Biochemist: The target is a thioredoxin family protein from Bacillaceae: MIEWTGEQAAKQILHEDRVMLYVYTPLCGTCQLAKKMITVIEAALPSLTIGMLDLNYSPQLARDFQIESVPCLLLFQKGKMVKRIYAFQSVEYLYHELKDWQ

The starting nanobody, numbered sequentially along its chain, is: QVQLVESGGGLVQAGGSLRLSCAASGFTVSNAPMAWFRRAPGKEREFVAAIQWSEGITFYADSVKGRFTISRDHAKNTVSLQMNSLRPEDTAVYYCAARDFDDDYSDYMGEFAYWGQGTRVTVSA

Predicted structure:
Amino acid sequence: MIEWTGEQAAKQILHEDRVMLYVYTPLCGTCQLAKKMITVIEAALPSLTIGMLDLNYSPQLARDFQIESVPCLLLFQKGKMVKRIYAFQSVEYLYHELKDWQ
Amino acid sequence: QVQLVESGGGLVQAGGSLRLSCAASGFTVSNAPMAWFRRAPGKEREFVAAIQWSEGITFYADSVKGRFTISRDHAKNTVSLQMNSLRPEDTAVYYCAARDFDDDYSDYMGEFAYWGQGTRVTVSA
């Protein structure tokens, strides 16, 4: 995953056809586990590009994207959010959600 | 300097088993995942299995799920691949790979930075 500022994330969402954004905070225990799950999926999907965003530095994005909690994985297509994932469940679940986004 | 050395490859009959090992040296394996990839003759390298070092989270390619088991040994700084019910289509050079990873990592470190030389597995009919 690639660390983005809020400005970098906004530019990626507007510029790229498909964007995946992992939203977290440093004090979130479940965020550390979710990050580790995503890194295993990145090994299986080497063309997958996922940005990561510390919500503490971009609190306005929580309002703009209607983020209710962290960790959260947001999927954008052509500048439009098409999916929000809050329940990471399992590596198998996340793989099936992301495999077509490489 | 990080070095990855694979071992355990060989010739085996279909239905047989092999255990591959990957020894890491020159660095303590971190929170980043380690993985096995393979390259069959005339084909591109493909993902086989991954394990996240600290939590032991695993993931397998569909083609090997239920037959292969990835595991790690903290004391030996090794990752292993137990391969059961081997088939001729499993014939390949198997590579161990590791990410260069930490919590303050650079944006570009999303790919595997370290690769072993490979170990050959041949499964005869």
């Amino acid at each position: 995953m690639i660390e983005w500022t809020g400005e970098q994330a906004a530019k990626q969402i507007l510029h790229e056809d498909r964007v995946m954004l992992y939203v977290y905070t440093p004090l979130c225990g479940t965020c550390q586990l979710a990050k580790k799950m995503i890194t295993v999926i990145e090994a299986a999907l080497p063309s997958l590009t996922i940005g990561m965003l510390d919500l503490n530095y971009s609190p306005q994005l929580a309002r703009d994207f209607q983020i209710e909690s962290v960790p959260c994985l947001l999927l954008f297509q052509k500048g439009k959010m098409v999916k929000r994932i809050y329940a990471f469940q399992s590596v198998e679940y996340l793989y099936h959600e992301l495999k077509d986004w490489q | 300097q990080v070095q990855l050395v694979e071992s355990g490859g060989g010739l085996v009959q279909a239905g047989g088993s092999l255990r591959l090992s990957c020894a890491a040296s020159g660095f303590t394996v971190s929170n980043a995942p380690m993985a096995w990839f393979r390259r069959a003759p005339g084909k591109e390298r493909e993902f086989v299995a991954a394990i996240q070092w600290s939590e032991g989270i695993t993931f397998y390619a569909d083609s090997v799920k239920g037959r292969f088991t990835i595991s790690r040994d903290h004391a030996k700084n090794t990752v292993s691949l137990q391969m059961n019910s081997l088939r001729p289509e499993d014939t390949a050079v198997y590579y161990c790979a590791a990410r260069d990873f930490d919590d303050d990592y650079s944006d570009y470190m999303g790919e595997f930075a370290y690769w072993g030389q490979g170990t050959r597995v041949t499964v005869s009919a």

Structural biologist: Every structure and every effect on binding we discuss is predicted by computation, not measured.

Biochemist: The first variant combines A50V in CDR2 with D107Y in CDR3. A50 only grazes the target's V40 and A43, and D107 its I2. What happens?

Structural biologist: The predicted effect is negative, and the model cannot place the binder reliably. Both side chains grow, so crowding is possible, but neither mutation can be singled out. The starting design remains the parent sequence.

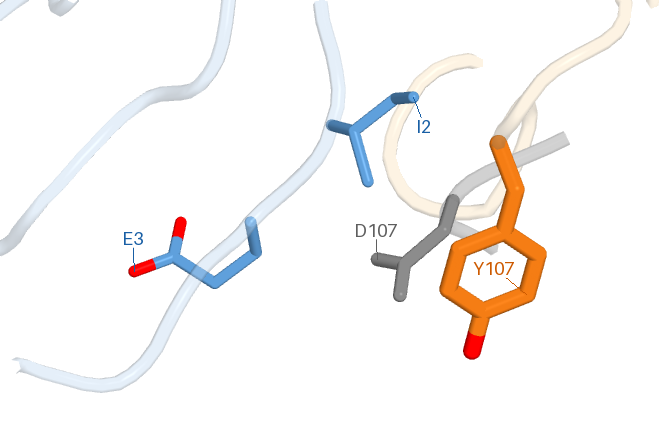
D107Y overlaid on the parent's pose near target I2 and E3, with the old side chain gray, the new one orange and target residues blue. Throughout, dashed lines are the polar contacts of just the one model drawn; the text follows the consensus of the predictions, so the two can differ.

Biochemist: What about Q52L with G110N? Q52 in CDR2 rests against the target's K36 and V40, while G110 in CDR3 has no lasting contact.

Structural biologist: This variant outperforms in silico and becomes the parent sequence. L52 keeps the K36 contact, and N110 lies against target M1, hydrogen-bonding to its backbone. The binder also shifts: its A50 meets target V40, its E55 meets L33, and its R99 hydrogen-bonds to T39. Target K36 loses its hydrogen bond with S54 and its packing with E55 and I57. The new fit may explain the gain, but the credit belongs to the pair.

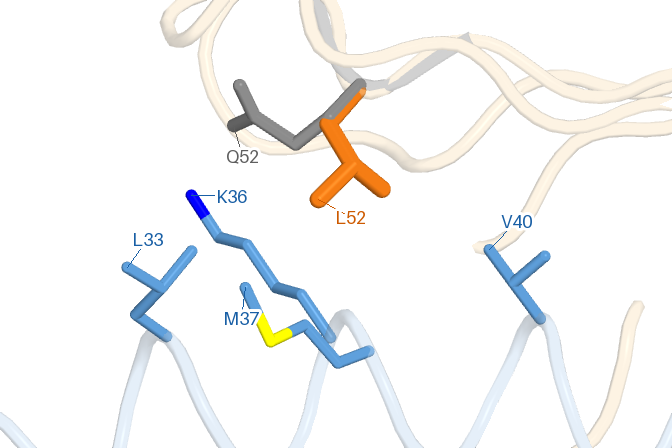
Q52L, with the old binder overlaid on the new pose, beside target L33, K36, M37 and V40.

Biochemist: F59 in CDR2 sits among the target's V40, A44, V91, E92 and Y95. How does F59Y fare?

Structural biologist: It is far less likely to bind, by the model, and no dependable complex emerges. Tyrosine adds only a hydroxyl, but this largely hydrophobic patch may offer it neither room nor a hydrogen-bond partner.

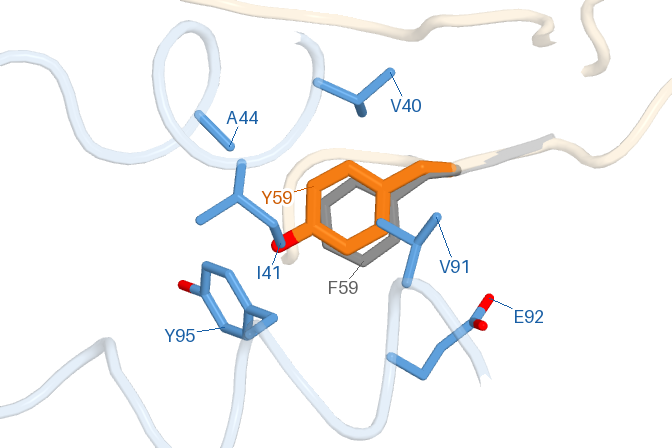
F59Y overlaid on the parent's pose, among target V40, A44, V91, E92 and Y95.

Biochemist: Y108 in CDR3 just brushes the target's E3. What does Y108S do?

Structural biologist: The predicted effect is about neutral, so Y108 stays. Serine makes no lasting contact, and the binder's R99 loses its hydrogen bond to target T39. The ring seems dispensable.

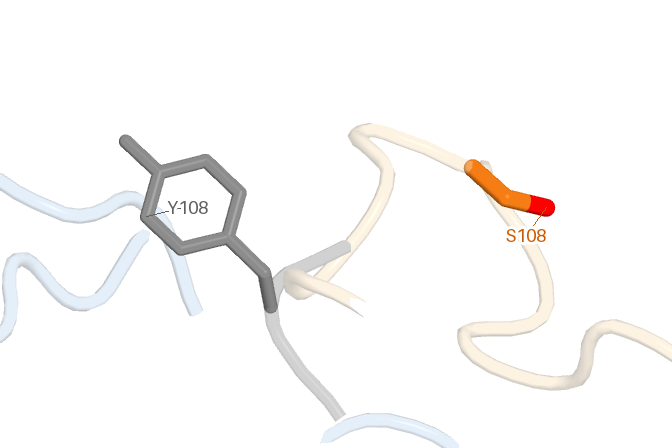
Y108S, with the old binder overlaid on the new pose and no target residue close enough to draw.

Biochemist: And Y108F, at that same position beside target E3?

Structural biologist: It underperforms badly in silico. F108 skims the target's M1 and E3, and the bond from binder R99 to T39 disappears again. Serine loses that bond without penalty, so the contacts don't explain this drop.

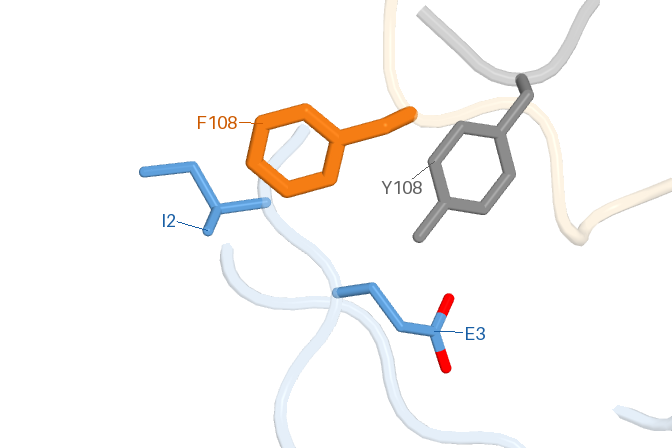
Y108F near target I2 and E3.

Biochemist: F112 in CDR3 leans on the target's T39 and A43. What comes of F112Y?

Structural biologist: The predicted effect is strongly negative, with no reliable placement of the binder. As at position 59, the hydroxyl may crowd the contact, or shed its water without gaining a partner in return.

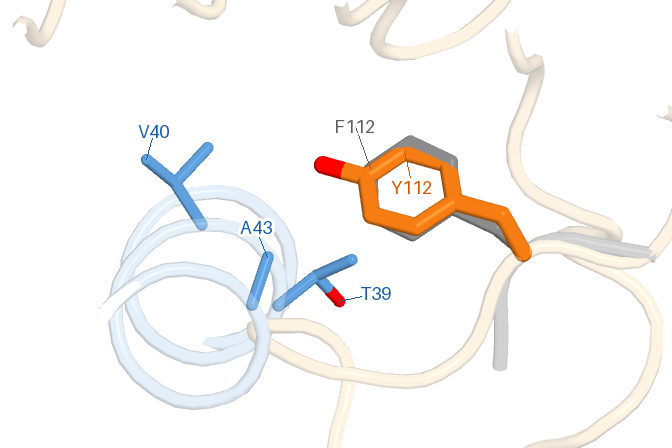
F112Y overlaid on the parent's pose, beside target T39, V40 and A43.

Biochemist: R99 in CDR3 lies against the target's T39 and hydrogen-bonds to it. How does R99Q compare?

Structural biologist: By the model, binding becomes much less likely. Glutamine is shorter and uncharged, but without a trustworthy structure of this variant, I can't say whether either property is responsible.

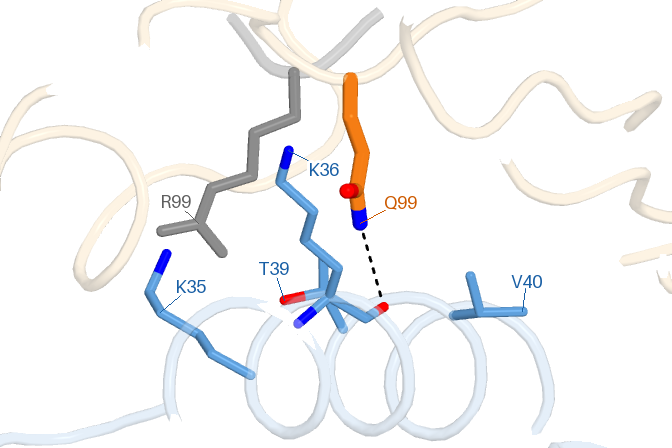
R99Q beside target K35, K36, T39 and V40.

Biochemist: Now take N31P with N110P. N31 in CDR1 hydrogen-bonds to the target's K36, and N110 to the backbone of its M1.

Structural biologist: The pair underperforms in silico. Neither proline holds a target contact, and binder R99 loses its bond to T39, although binder P33 gains contact with V40. Proline cannot donate hydrogen bonds and restricts the backbone, which could matter in either loop.

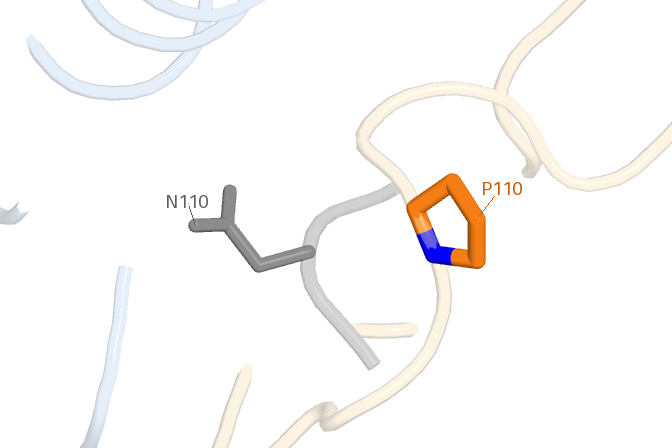
N110P, with the old binder overlaid on the new pose and no target residue near enough to show.

Biochemist: Returning to the binder's R99, with its packing and hydrogen bond at target T39, what about R99S?

Structural biologist: The predicted effect is positive, and S99 enters the parent sequence. Serine hardly reaches T39, and binder P33 loses its contact there, so added contacts aren't the explanation. Perhaps a small residue relieves crowding that arginine and glutamine do not. Removing the charge can't be enough, since glutamine does that too.

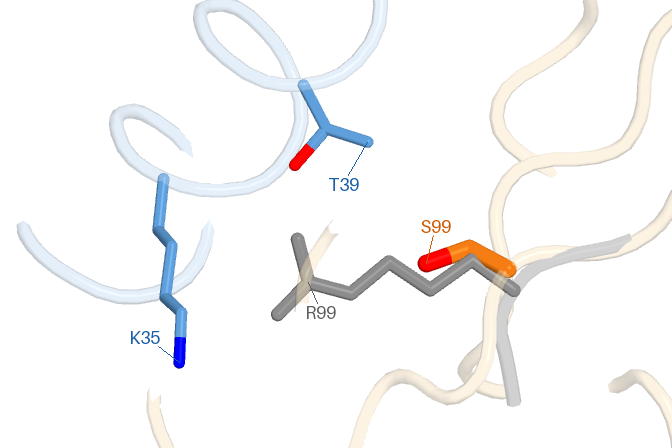
R99S near target K35 and T39.

Biochemist: The binder's F59 now contacts target V40, V91, E92 and Y95. What does F59W give?

Structural biologist: A variant that is far less likely to bind, by the model. Tryptophan keeps those neighbors and adds target A44, but the larger ring may fit awkwardly. Touching more of the target need not mean fitting it better.

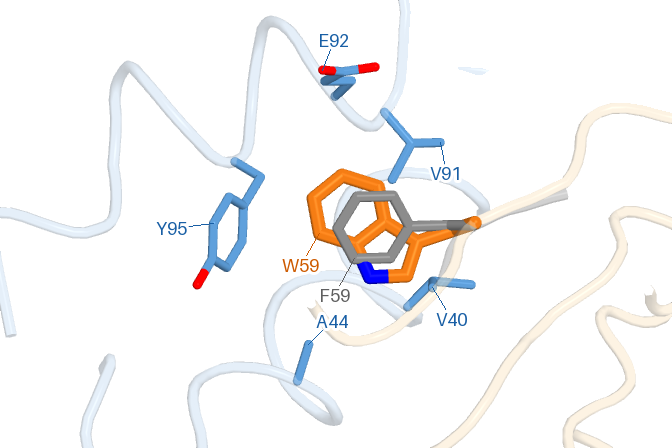
F59W among target V40, A44, V91, E92 and Y95.

Biochemist: P33 in CDR1 rests on the target's K36. How about P33I?

Structural biologist: It outperforms the parent sequence in silico and is carried forward. I33 spans target K36, T39 and V40. Elsewhere, binder D62 gains a hydrogen bond to Y95, while binder F112 leaves A43. The branched hydrophobic side chain probably covers this helix face more fully than proline can.

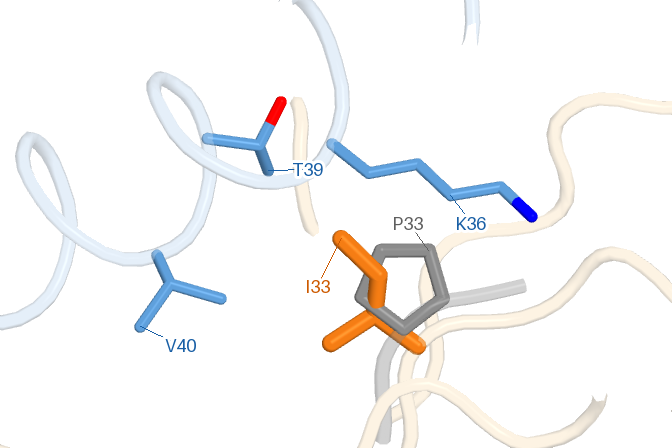
P33I beside target K36, T39 and V40.

Biochemist: What if F59I comes with Y108F? F59 touches the target's V40, A44, V91, E92 and Y95, while Y108 grazes its M1.

Structural biologist: Together they have a large negative predicted effect. I59 loses A44 and E92, and F108 still only grazes M1. Binder I57 gains target V91, binder F37 loses A43, and binder E111 is no longer near E42. Isoleucine may underfill the patch, but Y108F alone was damaging in an earlier parent, so either could be responsible.

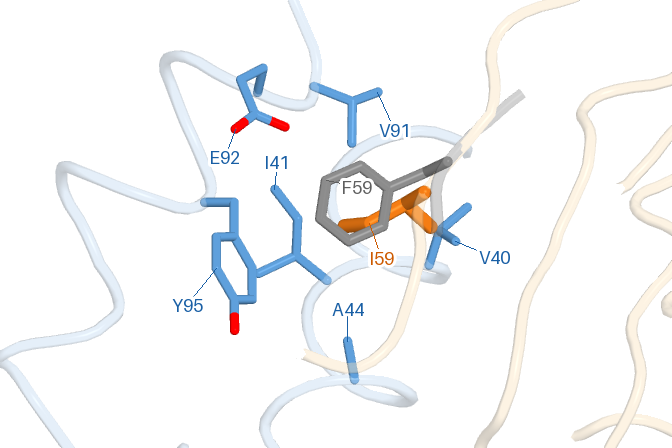
F59I among target V40, A44, V91, E92 and Y95.

Biochemist: F101 in CDR3 lies across the target's K35, K36 and T39. What follows from F101L?

Structural biologist: It is about as likely to bind, by the model, and F101 is retained. Leucine keeps only K36, which suggests that the ring's other contacts contribute little.

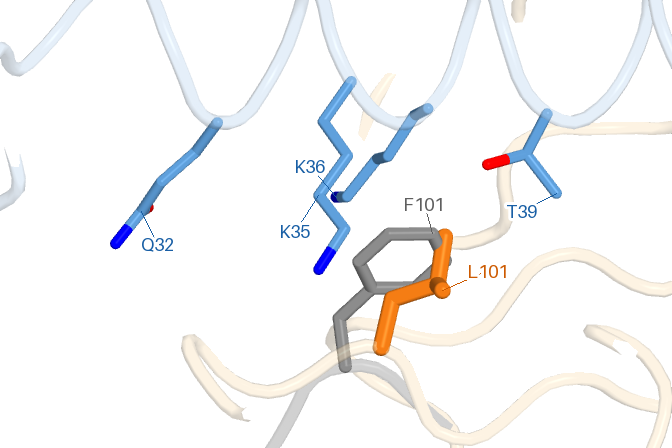
F101L near target Q32, K35, K36 and T39.

Biochemist: The binder's L52 also sits against target K36. And L52R?

Structural biologist: That underperforms severely in silico, leaving no convincing bound arrangement. Leucine can lie along the hydrocarbon part of lysine, whereas arginine brings extra length and a positive charge that K36 probably repels.

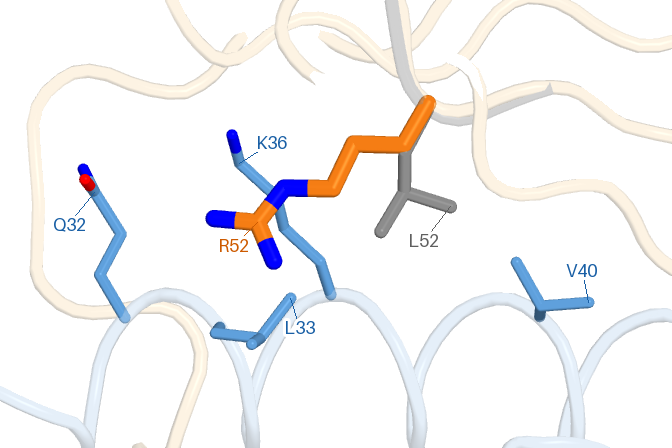
L52R overlaid on the parent's pose, near target Q32, L33, K36 and V40.

Biochemist: E111 in CDR3 touches the target's T39 and sits near its E42, another negative charge. What does E111R do?

Structural biologist: The predicted effect is essentially neutral, and the parent sequence stands. Arginine finds no steady partner. Any relief from repulsion may be offset by losing the T39 contact, or the position may simply matter little.

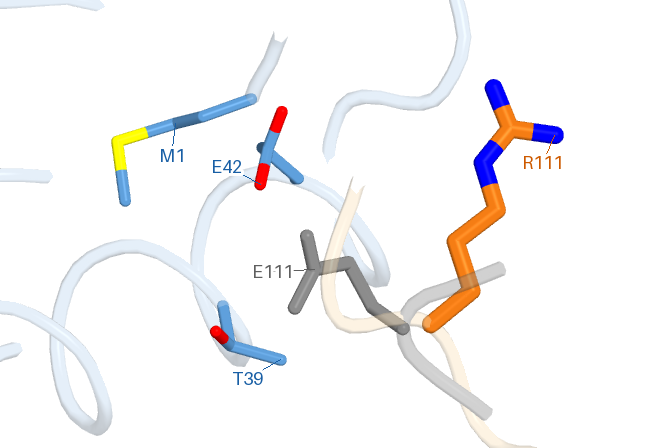
E111R near target M1, T39 and E42.

Biochemist: Consider N31W with F59V. N31 hydrogen-bonds to the target's K36, and F59 covers its V40, A44, V91, E92 and Y95.

Structural biologist: The model makes this variant much less likely to bind. W31 merely brushes K36, and V59 reaches only V40 and V91. The missing hydrogen bond, the reduced packing or both could account for it.

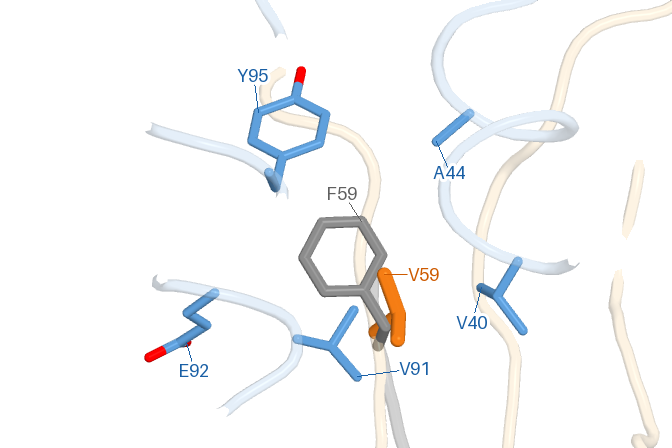
F59V among target V40, A44, V91, E92 and Y95.

Biochemist: Back at the binder's E111, against target T39 and near E42, how does E111D perform?

Structural biologist: It roughly matches the parent sequence in silico and isn't adopted. Aspartate keeps both the T39 contact and the like-charge pairing with E42, so shortening the side chain appears to change little.

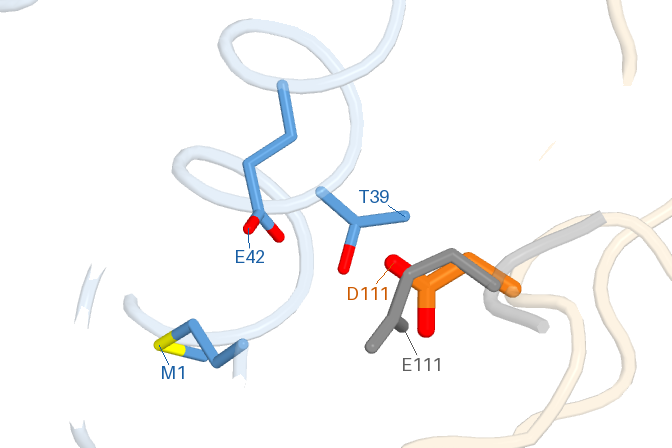
E111D near target M1, T39 and E42.

Biochemist: What about I33W with F101Y? I33 contacts the target's K36, T39 and V40, and F101 its K35, K36 and T39.

Structural biologist: The predicted effect is sharply negative. W33 touches K36 and V40 and hydrogen-bonds to the K36 backbone, but Y101 has no stable contact. Binder F112 regains target A43, while binder A50 and E55 lose V40 and L33, respectively. Added bulk may push neighboring residues off the helix, though the two mutations can't be separated.

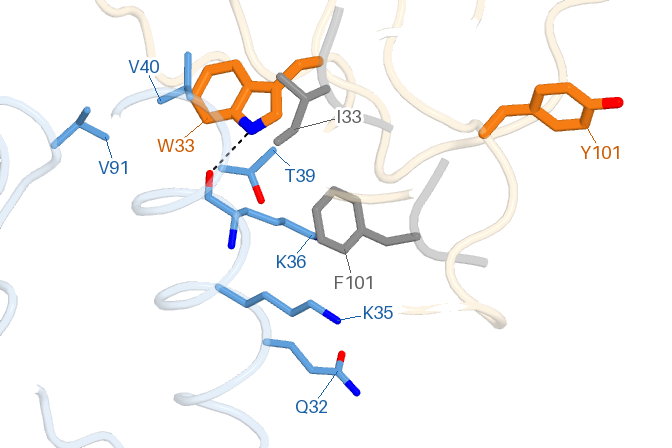
I33W and F101Y with target Q32, K35, K36, T39, V40 and V91.

Biochemist: Which sequence ranks highest overall?

Structural biologist: The one carrying P33I, Q52L, R99S and G110N, which far outperforms the start in silico and has a confidently modelled interface: QVQLVESGGGLVQAGGSLRLSCAASGFTVSNAIMAWFRRAPGKEREFVAAILWSEGITFYADSVKGRFTISRDHAKNTVSLQMNSLRPEDTAVYYCAASDFDDDYSDYMNEFAYWGQGTRVTVSA

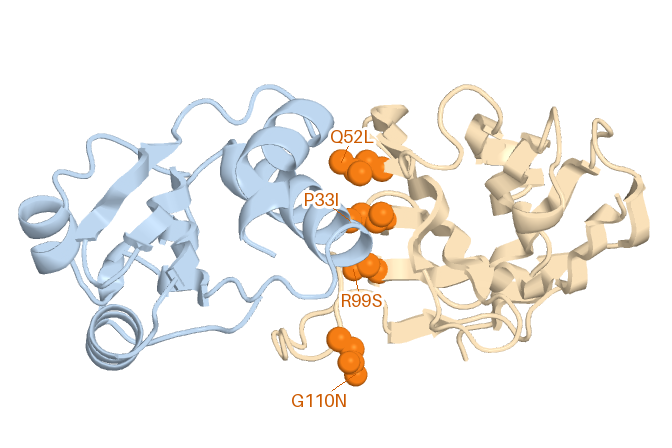
The whole final complex, with the target pale blue, the binder pale orange and side chains that differ from the start as orange spheres.

Biochemist: So what does this target want from a binder?

Structural biologist: The predictions favor closely fitted hydrophobic side chains along the target helix bearing K36, T39, V40, A43 and A44, extending to V91 and Y95. Phenylalanine at binder position 59 is the clearest preference, as both tyrosine and tryptophan fall far short. Isoleucine is favored at 33, serine over arginine or glutamine at 99, and phenylalanine over tyrosine at 112. The binder's F37, F47 and A50 complete the modelled packing.

Around target K36, the favored binder offers nonpolar contact from L52, a hydrogen bond from N31 and a salt bridge from E55. L52 and N110 are supported as a pair, although N110's contact with target M1 is not a steady feature of the final model. Binder position 111 accepts either charge, and 101 accepts leucine.

The predictions argue against arginine at binder position 52 and, for unclear reasons, phenylalanine at 108. They also disfavor the paired prolines and the combinations that shrink 59 or add bulk at 33 or 50, though those results don't isolate a single mutation.